Biochemist: The target is a bacterial core-binding (CB) domain-containing protein.

Target sequence: MLLSDAAKSYEADKKIEGFSAQTLNAYRIQAKLLIDYFGNININKITTLQLKNYLAESSNSLKLSSLSHRIRFLRSLFGWLHEEDIIELNPASKTKKPRVGNGFRNSLLKEKSNI

Starting minibinder: SEEKIKKVEALLKEMVSHLKLDLQIGKDLYNSKGPGKRKEVIKETKEFAEDIVNVTIAKIEKVLQ

The predicted pose of the binder on its target:
């Protein structure tokens, strides 16, 4: 299953679950950014290390609030793909807020390392 | 100065917009999950809200120096 197909299926599922238009729009933007970063590859190719790198690179170029929406999206997307047996392993299960020595959150020096 | 006031106003408007969206995402996730996972959603929502507020405070303090 390609990233674009996974993102479309995810959005359809969350629309049926009753996610607000605001959340669906925010997550559609995050899905586009994810596809822009990885290309439209098979979702089975995405590893935990690659997601951690994606989040780390994003934190250097994004406002803090945009990073929070991205982390929540990735966890929700890959968690759903795993729950639906579309992927065997959830690459986002061990992702946390990246430790950002450049101002990610007020207790940045206390944040644990990425997975 | 009037320029500093405009910068602070822009930062506050940005913070309010981000908090509203983050809370809406939290509500949607909370409503879609079972009781065992709802505690995690609440914890996440609290942590991100705190980060948004504290980063904004730090930016405002810089403008007002």
């Amino acid at each position: 299953m390609l990233l674009s197909d996974a993102a479309k299926s995810y959005e359809a599922d969350k629309k049926i679950e009753g996610f607000s238009a605001q959340t669906l729009n925010a997550y559609r933007i995050q899905a586009k950014l994810l596809i822009d970063y990885f290309g439209n590859i098979n979702i089975n190719k995405i590893t935990t290390l690659q997601l951690k790198n994606y989040l780390a690179e994003s934190s250097n170029s994004l406002k803090l609030s945009s990073l929070s929406h991205r982390i929540r999206f990735l966890r929700s997307l890959f968690g759903w793909l795993h729950e639906e047996d579309i992927i065997e392993l959830n690459p986002a299960s061990k992702t946390k807020k990246p430790r950002v020595g450049n101002g990610f959150r007020n207790s940045l020096l206390k944040e644990k390392s990425n997975i | 100065s009037e320029e500093k006031i405009k910068k602070v106003e822009a930062l506050l408007k940005e913070m309010v917009s981000h908090l509203k969206l983050d809370l809406q995402i939290g509500k949607d996730l909370y409503n879609s999950k079972g009781p065992g996972k709802r505690k995690e959603v609440i914890k996440e929502t609290k942590e991100f809200a705190e980060d948004i507020v504290n980063v904004t405070i730090a930016k405002i303090e810089k403008v007002l120096q």

Structural biologist: All structures and binding outcomes here come from computational predictions, not measurements.

Biochemist: What happens with D28Y and F48L?

Structural biologist: Binder D28, on helix 1, touches target F19 and hydrogen-bonds to S20 and T23. F48, on helix 2, lies against target S68, I71, R72 and K97. The modelled interface deteriorates sharply, leaving no reliable pose. Tyrosine may disrupt aspartate's hydrogen bonds, but the edits aren't separated.

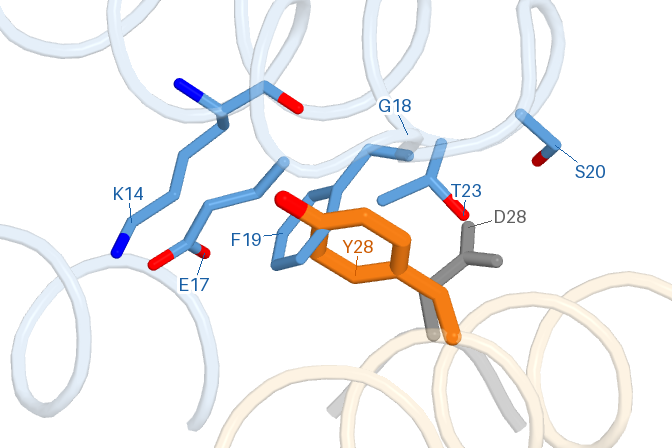
D28Y overlaid on the earlier pose, with the old side chain gray, the new one orange, and target residues including F19, S20 and T23 blue. Throughout, dashed lines are the polar contacts of just the one model drawn; the text follows the consensus of the predictions, so the two can differ.

Biochemist: And L21I with I25K, on helix 1?

Structural biologist: L21 touches target Q22, A26 and H69, while I25 nestles among target T23, Y27, H69 and R72. This variant is predicted to bind far more weakly and cannot be placed confidently. Burying lysine's positive charge beside an arginine is a plausible cause.

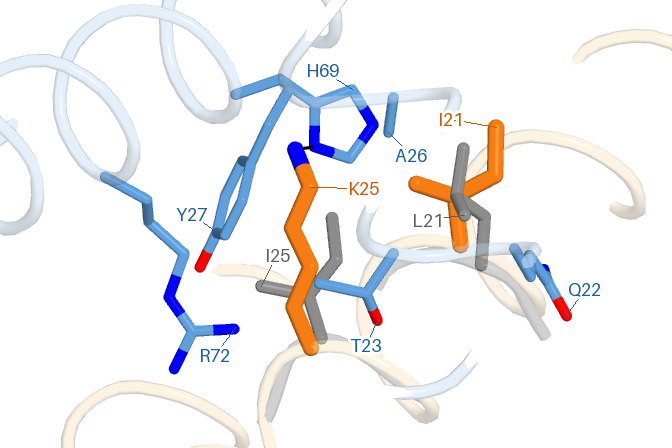
L21I and I25K near target A26, Y27, H69 and R72.

Biochemist: What about S32V and T45K?

Structural biologist: S32 rests against target F19, and T45 hydrogen-bonds to target R72. Predicted binding is much weaker, with no dependable pose. Lysine might replace that hydrogen bond with charge repulsion, though valine could contribute too.

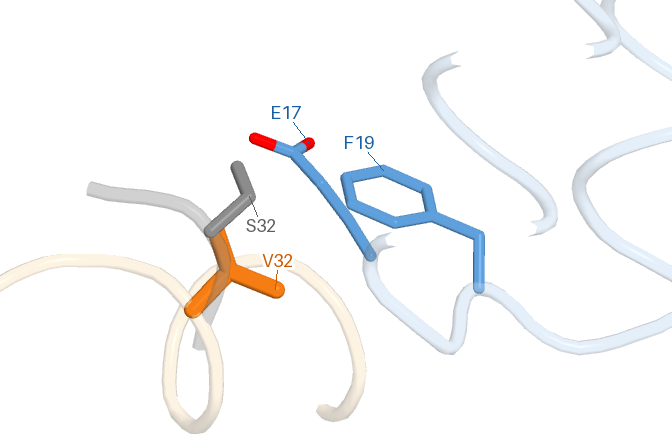
S32V beside target E17 and F19.

Biochemist: Suppose L21T accompanies D28Y?

Structural biologist: L21 covers target Q22, A26 and H69, and D28 bonds to target S20 and T23. The modelled interface deteriorates greatly, and the binder's placement is uncertain. Both variants containing D28Y fare badly, which casts suspicion on the bulky ring without isolating it.

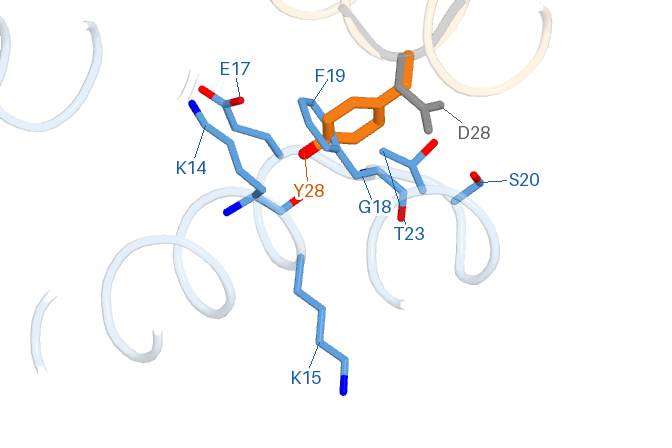
D28Y superimposed on the earlier pose near target F19, S20 and T23.

Biochemist: How do V41R and D51E fare on helix 2?

Structural biologist: V41 grazes target R72, while D51 forms a salt bridge with target K97. The pair is predicted to bind much more weakly. No trustworthy pose emerges, but since glutamate preserves the negative charge, I suspect the added arginine near target R72.

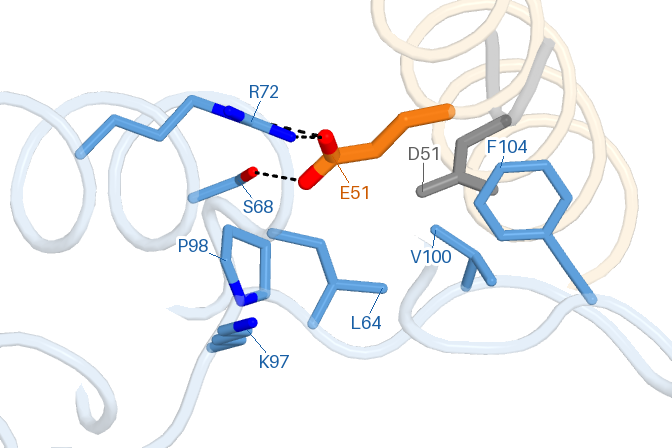
D51E near target L64, S68 and K97.

Biochemist: What do L21S, D22Q and K59L do?

Structural biologist: L21 meets target Q22, A26 and H69, D22 salt-bridges to target R72, and K59 has no lasting contact. The modelled interface deteriorates, so the starting sequence remains the best design so far. Serine hydrogen-bonds to target H69, glutamine bonds to R72, and leucine reaches L108. These gains may not repay the lost nonpolar packing at binder position 21.

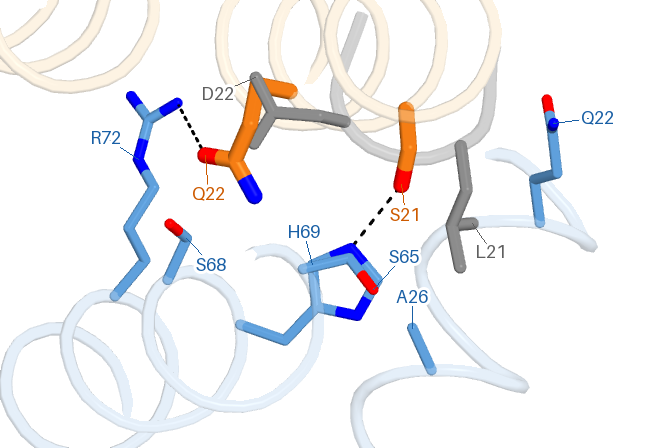
L21S and D22Q near target A26, H69 and R72.

Biochemist: What about H18L with L29E?

Structural biologist: On helix 1, H18 hydrogen-bonds to target S65, and L29 leans on target F19. This variant is predicted to bind more tightly, and both edits carry forward. L18 still touches target S65, without the bond. E29 keeps the contact with target F19 and adds hydrogen bonds to Y27 and S76. Its carboxylate probably suits those hydroxyl groups, although either edit could supply the gain.

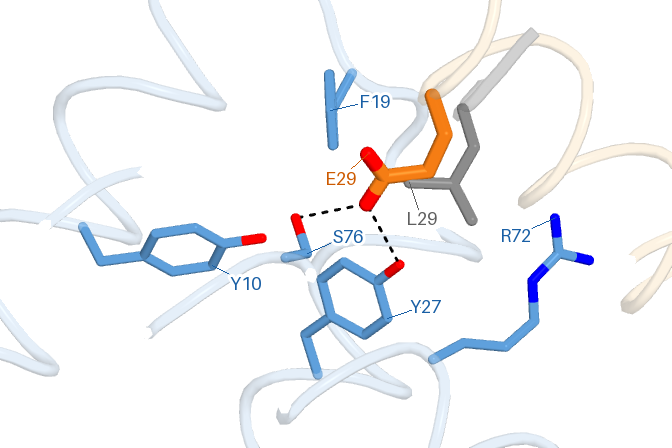
L29E among target F19, Y27, R72 and S76.

Biochemist: From there, what happens with V55D and K59L?

Structural biologist: On helix 2, V55 contacts target L64, and K59 brushes target L108 and K112. Predicted binding is essentially unchanged, so neither edit is kept. D55 hydrogen-bonds to the backbone of target G101, while L59 finds no stable partner. Binder E29 trades its bond to target S76 for a salt bridge with R72. Gains and losses may cancel.

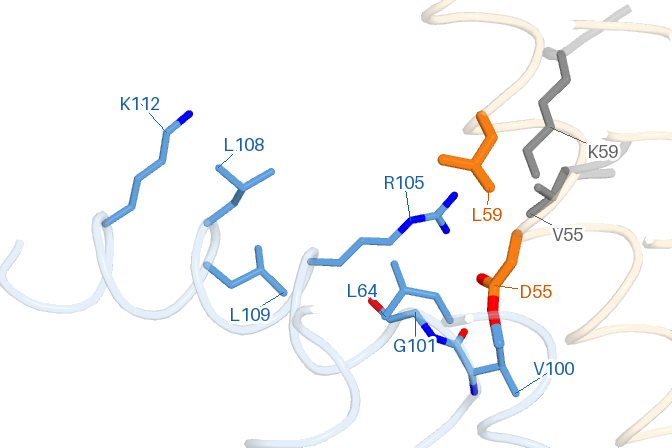
V55D and K59L with target L64, G101, L108 and K112.

Biochemist: And D28M, S32R and A58M together?

Structural biologist: D28 bonds to target S20 and T23, S32 touches target F19, and A58 just reaches target L109. The modelled interface deteriorates severely, with no credible pose. Methionine cannot reproduce aspartate's hydrogen bonds, and the other two enlarged side chains may add crowding.

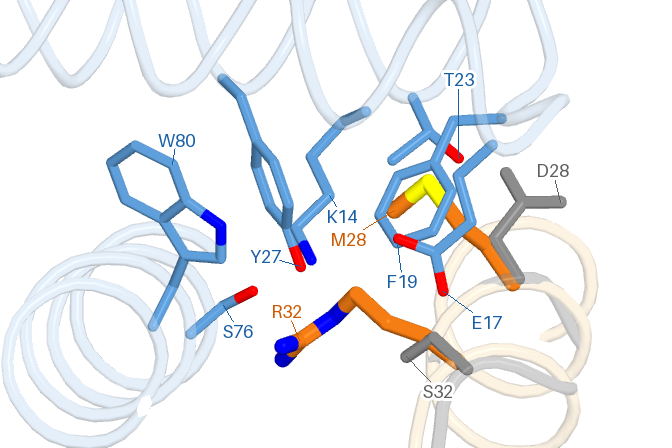
D28M and S32R laid onto the earlier pose near target E17, F19 and T23.

Biochemist: How about E44A, T45W and K62Q?

Structural biologist: E44 forms salt bridges with target R72 and R75, T45 bonds to target R72, and K62 has no regular partner. Binding is predicted to weaken. The binder shifts, A44 and Q62 make no persistent contact, and W45 only skims target R72. Losing polar partners for the arginines probably matters.

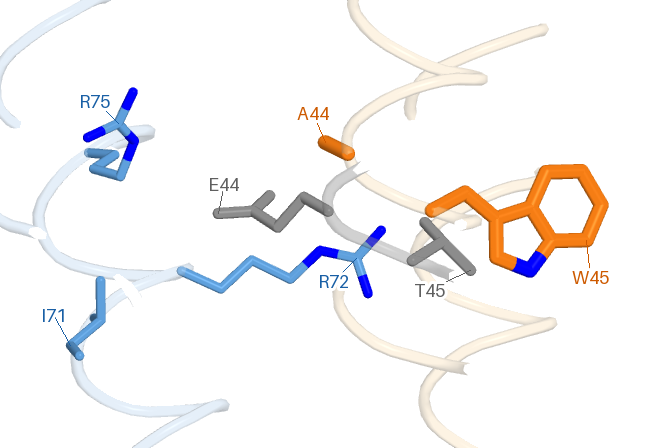
E44A and T45W near target I71, R72 and R75.

Biochemist: What comes of I25D, D28L and T45Y?

Structural biologist: I25 sits among target T23, Y27, H69 and R72, D28 bonds to target S20 and T23, and T45 to target R72. Much weaker binding is predicted, and the pose is unresolved. Putting charge at a packing position and hydrocarbon at a hydrogen-bonding one likely mismatches both sites.

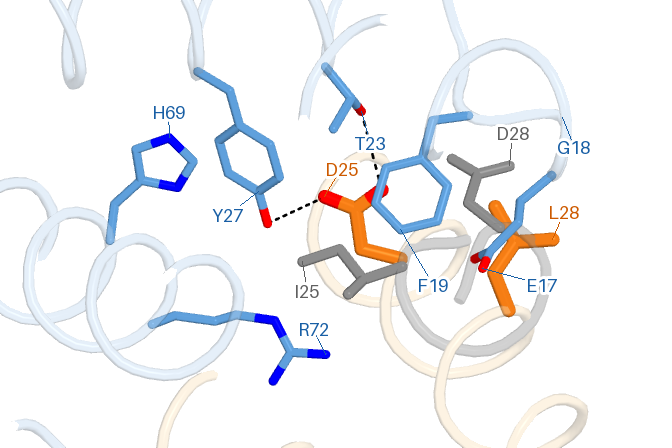
I25D and D28L near target F19, T23, Y27 and R72.

Biochemist: What about D22Q, F48Y and K59L?

Structural biologist: D22 pairs with target R72, F48 contacts target S68, I71, R72 and K97, and K59 lightly touches target L108 and K112. The modelled interface improves, making this the best design so far. Binder Q22 hydrogen-bonds to both target H69 and R72, Y48 lies against target S68, R72 and P98, and L59 has no consistent contact. Glutamine's longer reach may help, while binder E29 gains a salt bridge to target R72 but loses its bonds to Y27 and S76. D22Q and K59L also accompanied L21S, suggesting serine was the liability there.

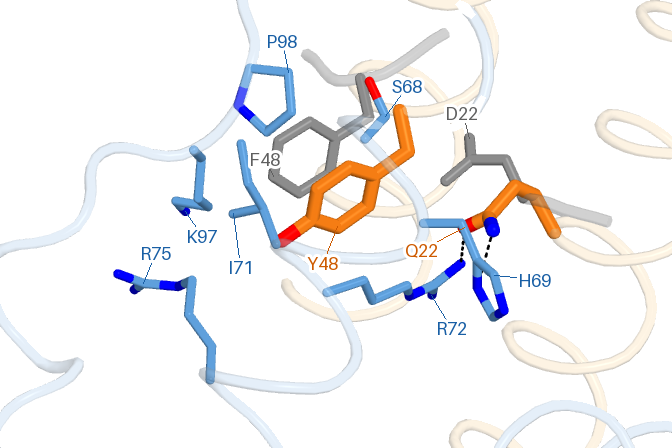
D22Q and F48Y among target S68, H69, R72 and P98.

Biochemist: Building on that, what do Y48L and V55D do?

Structural biologist: Y48 has the contacts just described, and V55 now touches target L64, S65, R105 and L109. The variant is predicted to bind more tightly, so both edits stay. In a shifted pose, L48 fits against target S68, H69 and R72, and E29 regains its bonds to target Y27 and S76. D55 hydrogen-bonds to the backbone of target L64 and S65 and to the S65 side chain. Aspartate often caps the start of a helix this way. Since V55D brought no gain alongside K59L, its value may depend on its surroundings, perhaps the smaller leucine.

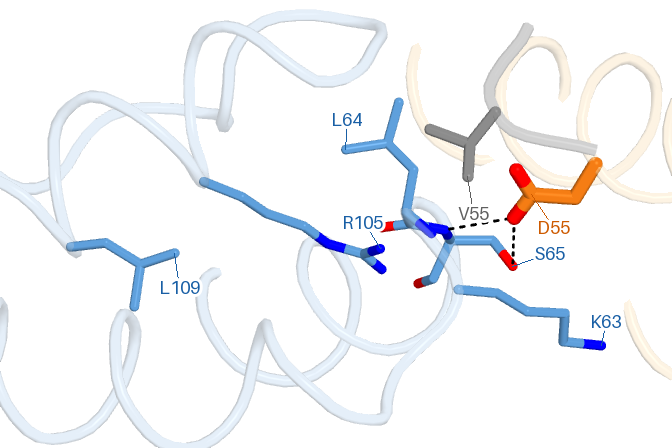
V55D beside target K63, L64 and S65.

Biochemist: How do Q24I, I25W and E29Q fare?

Structural biologist: Q24 touches target S20, I25 contacts target T23, Y27 and R72, and E29 bonds to target Y27 and S76. The modelled interface deteriorates markedly. The binder moves: I24 meets target Q22, W25 spreads onto target A26 and H69, and Q29 lacks glutamate's hydrogen bonds. Tryptophan's bulk may displace the helix, so broader contact need not mean a better fit.

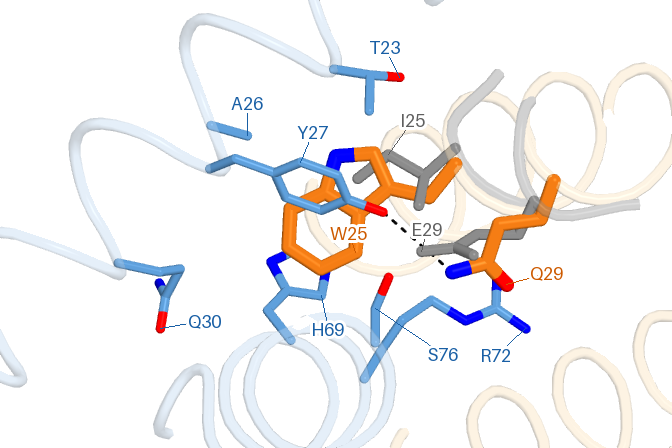
I25W and E29Q near target Y27, H69, R72 and S76.

Biochemist: And Q22D, P35E and T45S?

Structural biologist: Binder Q22 bonds to target H69 and R72, T45 bonds to target R72, and P35 has no sustained contact. This combination is predicted to bind more weakly. The pose shifts, with D22 salt-bridging to target R72 but missing H69. S45 retains its hydrogen bond, and E35 finds no steady partner. That fits a preference for glutamine at binder position 22, without proving it.

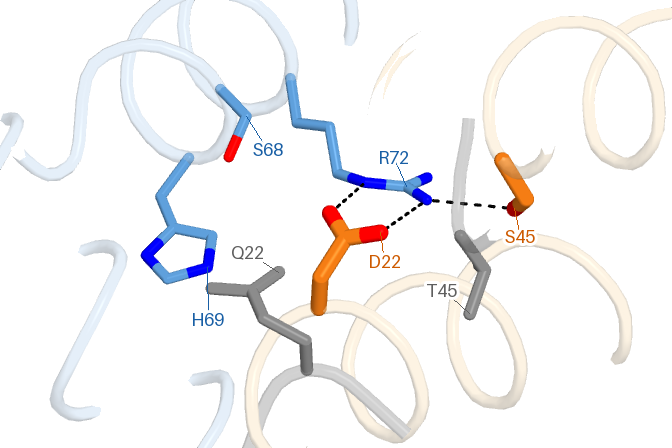
Q22D and T45S beside target S68, H69 and R72.

Biochemist: What happens with I25Y and E29V?

Structural biologist: I25 is tucked against target T23, Y27 and R72, while E29 touches target F19 and bonds to Y27 and S76. Predicted binding weakens greatly, with no convincing pose. Tyrosine may be too large, and valine's side chain cannot hydrogen-bond.

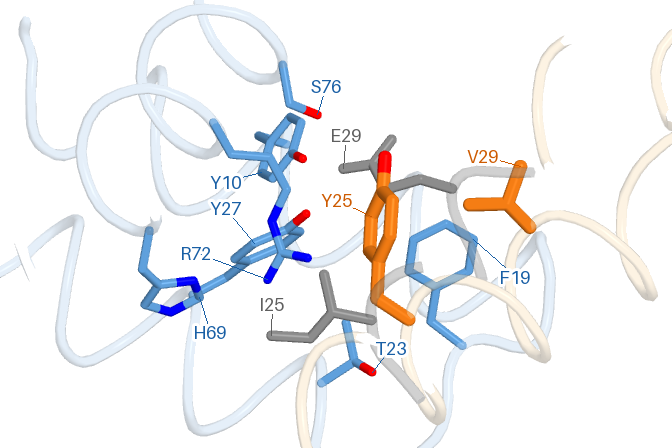
I25Y and E29V near target F19, T23, Y27 and S76.

Biochemist: Which design is best overall?

Structural biologist: The one carrying H18L, D22Q, L29E, F48L, V55D and K59L. It has a confidently modelled interface and is predicted to bind far more tightly than the start.

Final sequence: SEEKIKKVEALLKEMVSLLKLQLQIGKDEYNSKGPGKRKEVIKETKELAEDIVNDTIALIEKVLQ

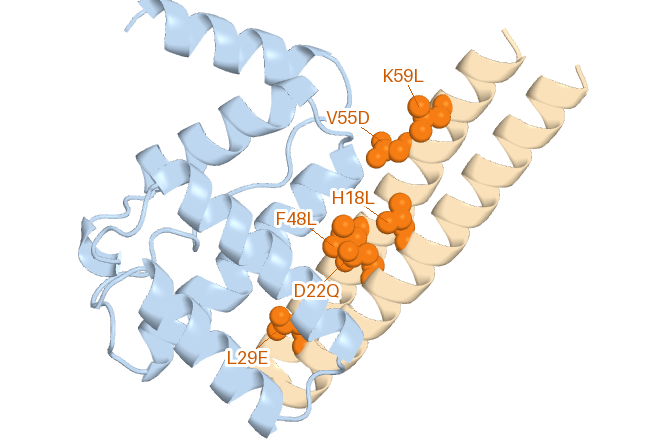
The final complex, with the target pale blue, the binder pale orange, and side chains that differ from the start as orange spheres.

Biochemist: So what does this target want from a binder?

Structural biologist: The predictions favor moderately sized nonpolar side chains surrounded by well-placed polar ones. On binder helix 1, that means leucine at 21 and isoleucine at 25 for packing, aspartate at 28 for target S20 and T23, glutamate at 29 for target Y27 and S76, and glutamine at 22 to span target H69 and R72.

On helix 2, they favor E44 and T45 facing target R72, with leucine at 48 packing nearby. Aspartates at 51 and 55 complement target K97 and the backbone of L64 and S65, respectively.

The predictions disfavor variants that replace binder D28, put charge or a large ring at 25, shrink L21, or add positive charge or remove polar partners near target R72. Because the edits always come in groups, these individual preferences remain inferences.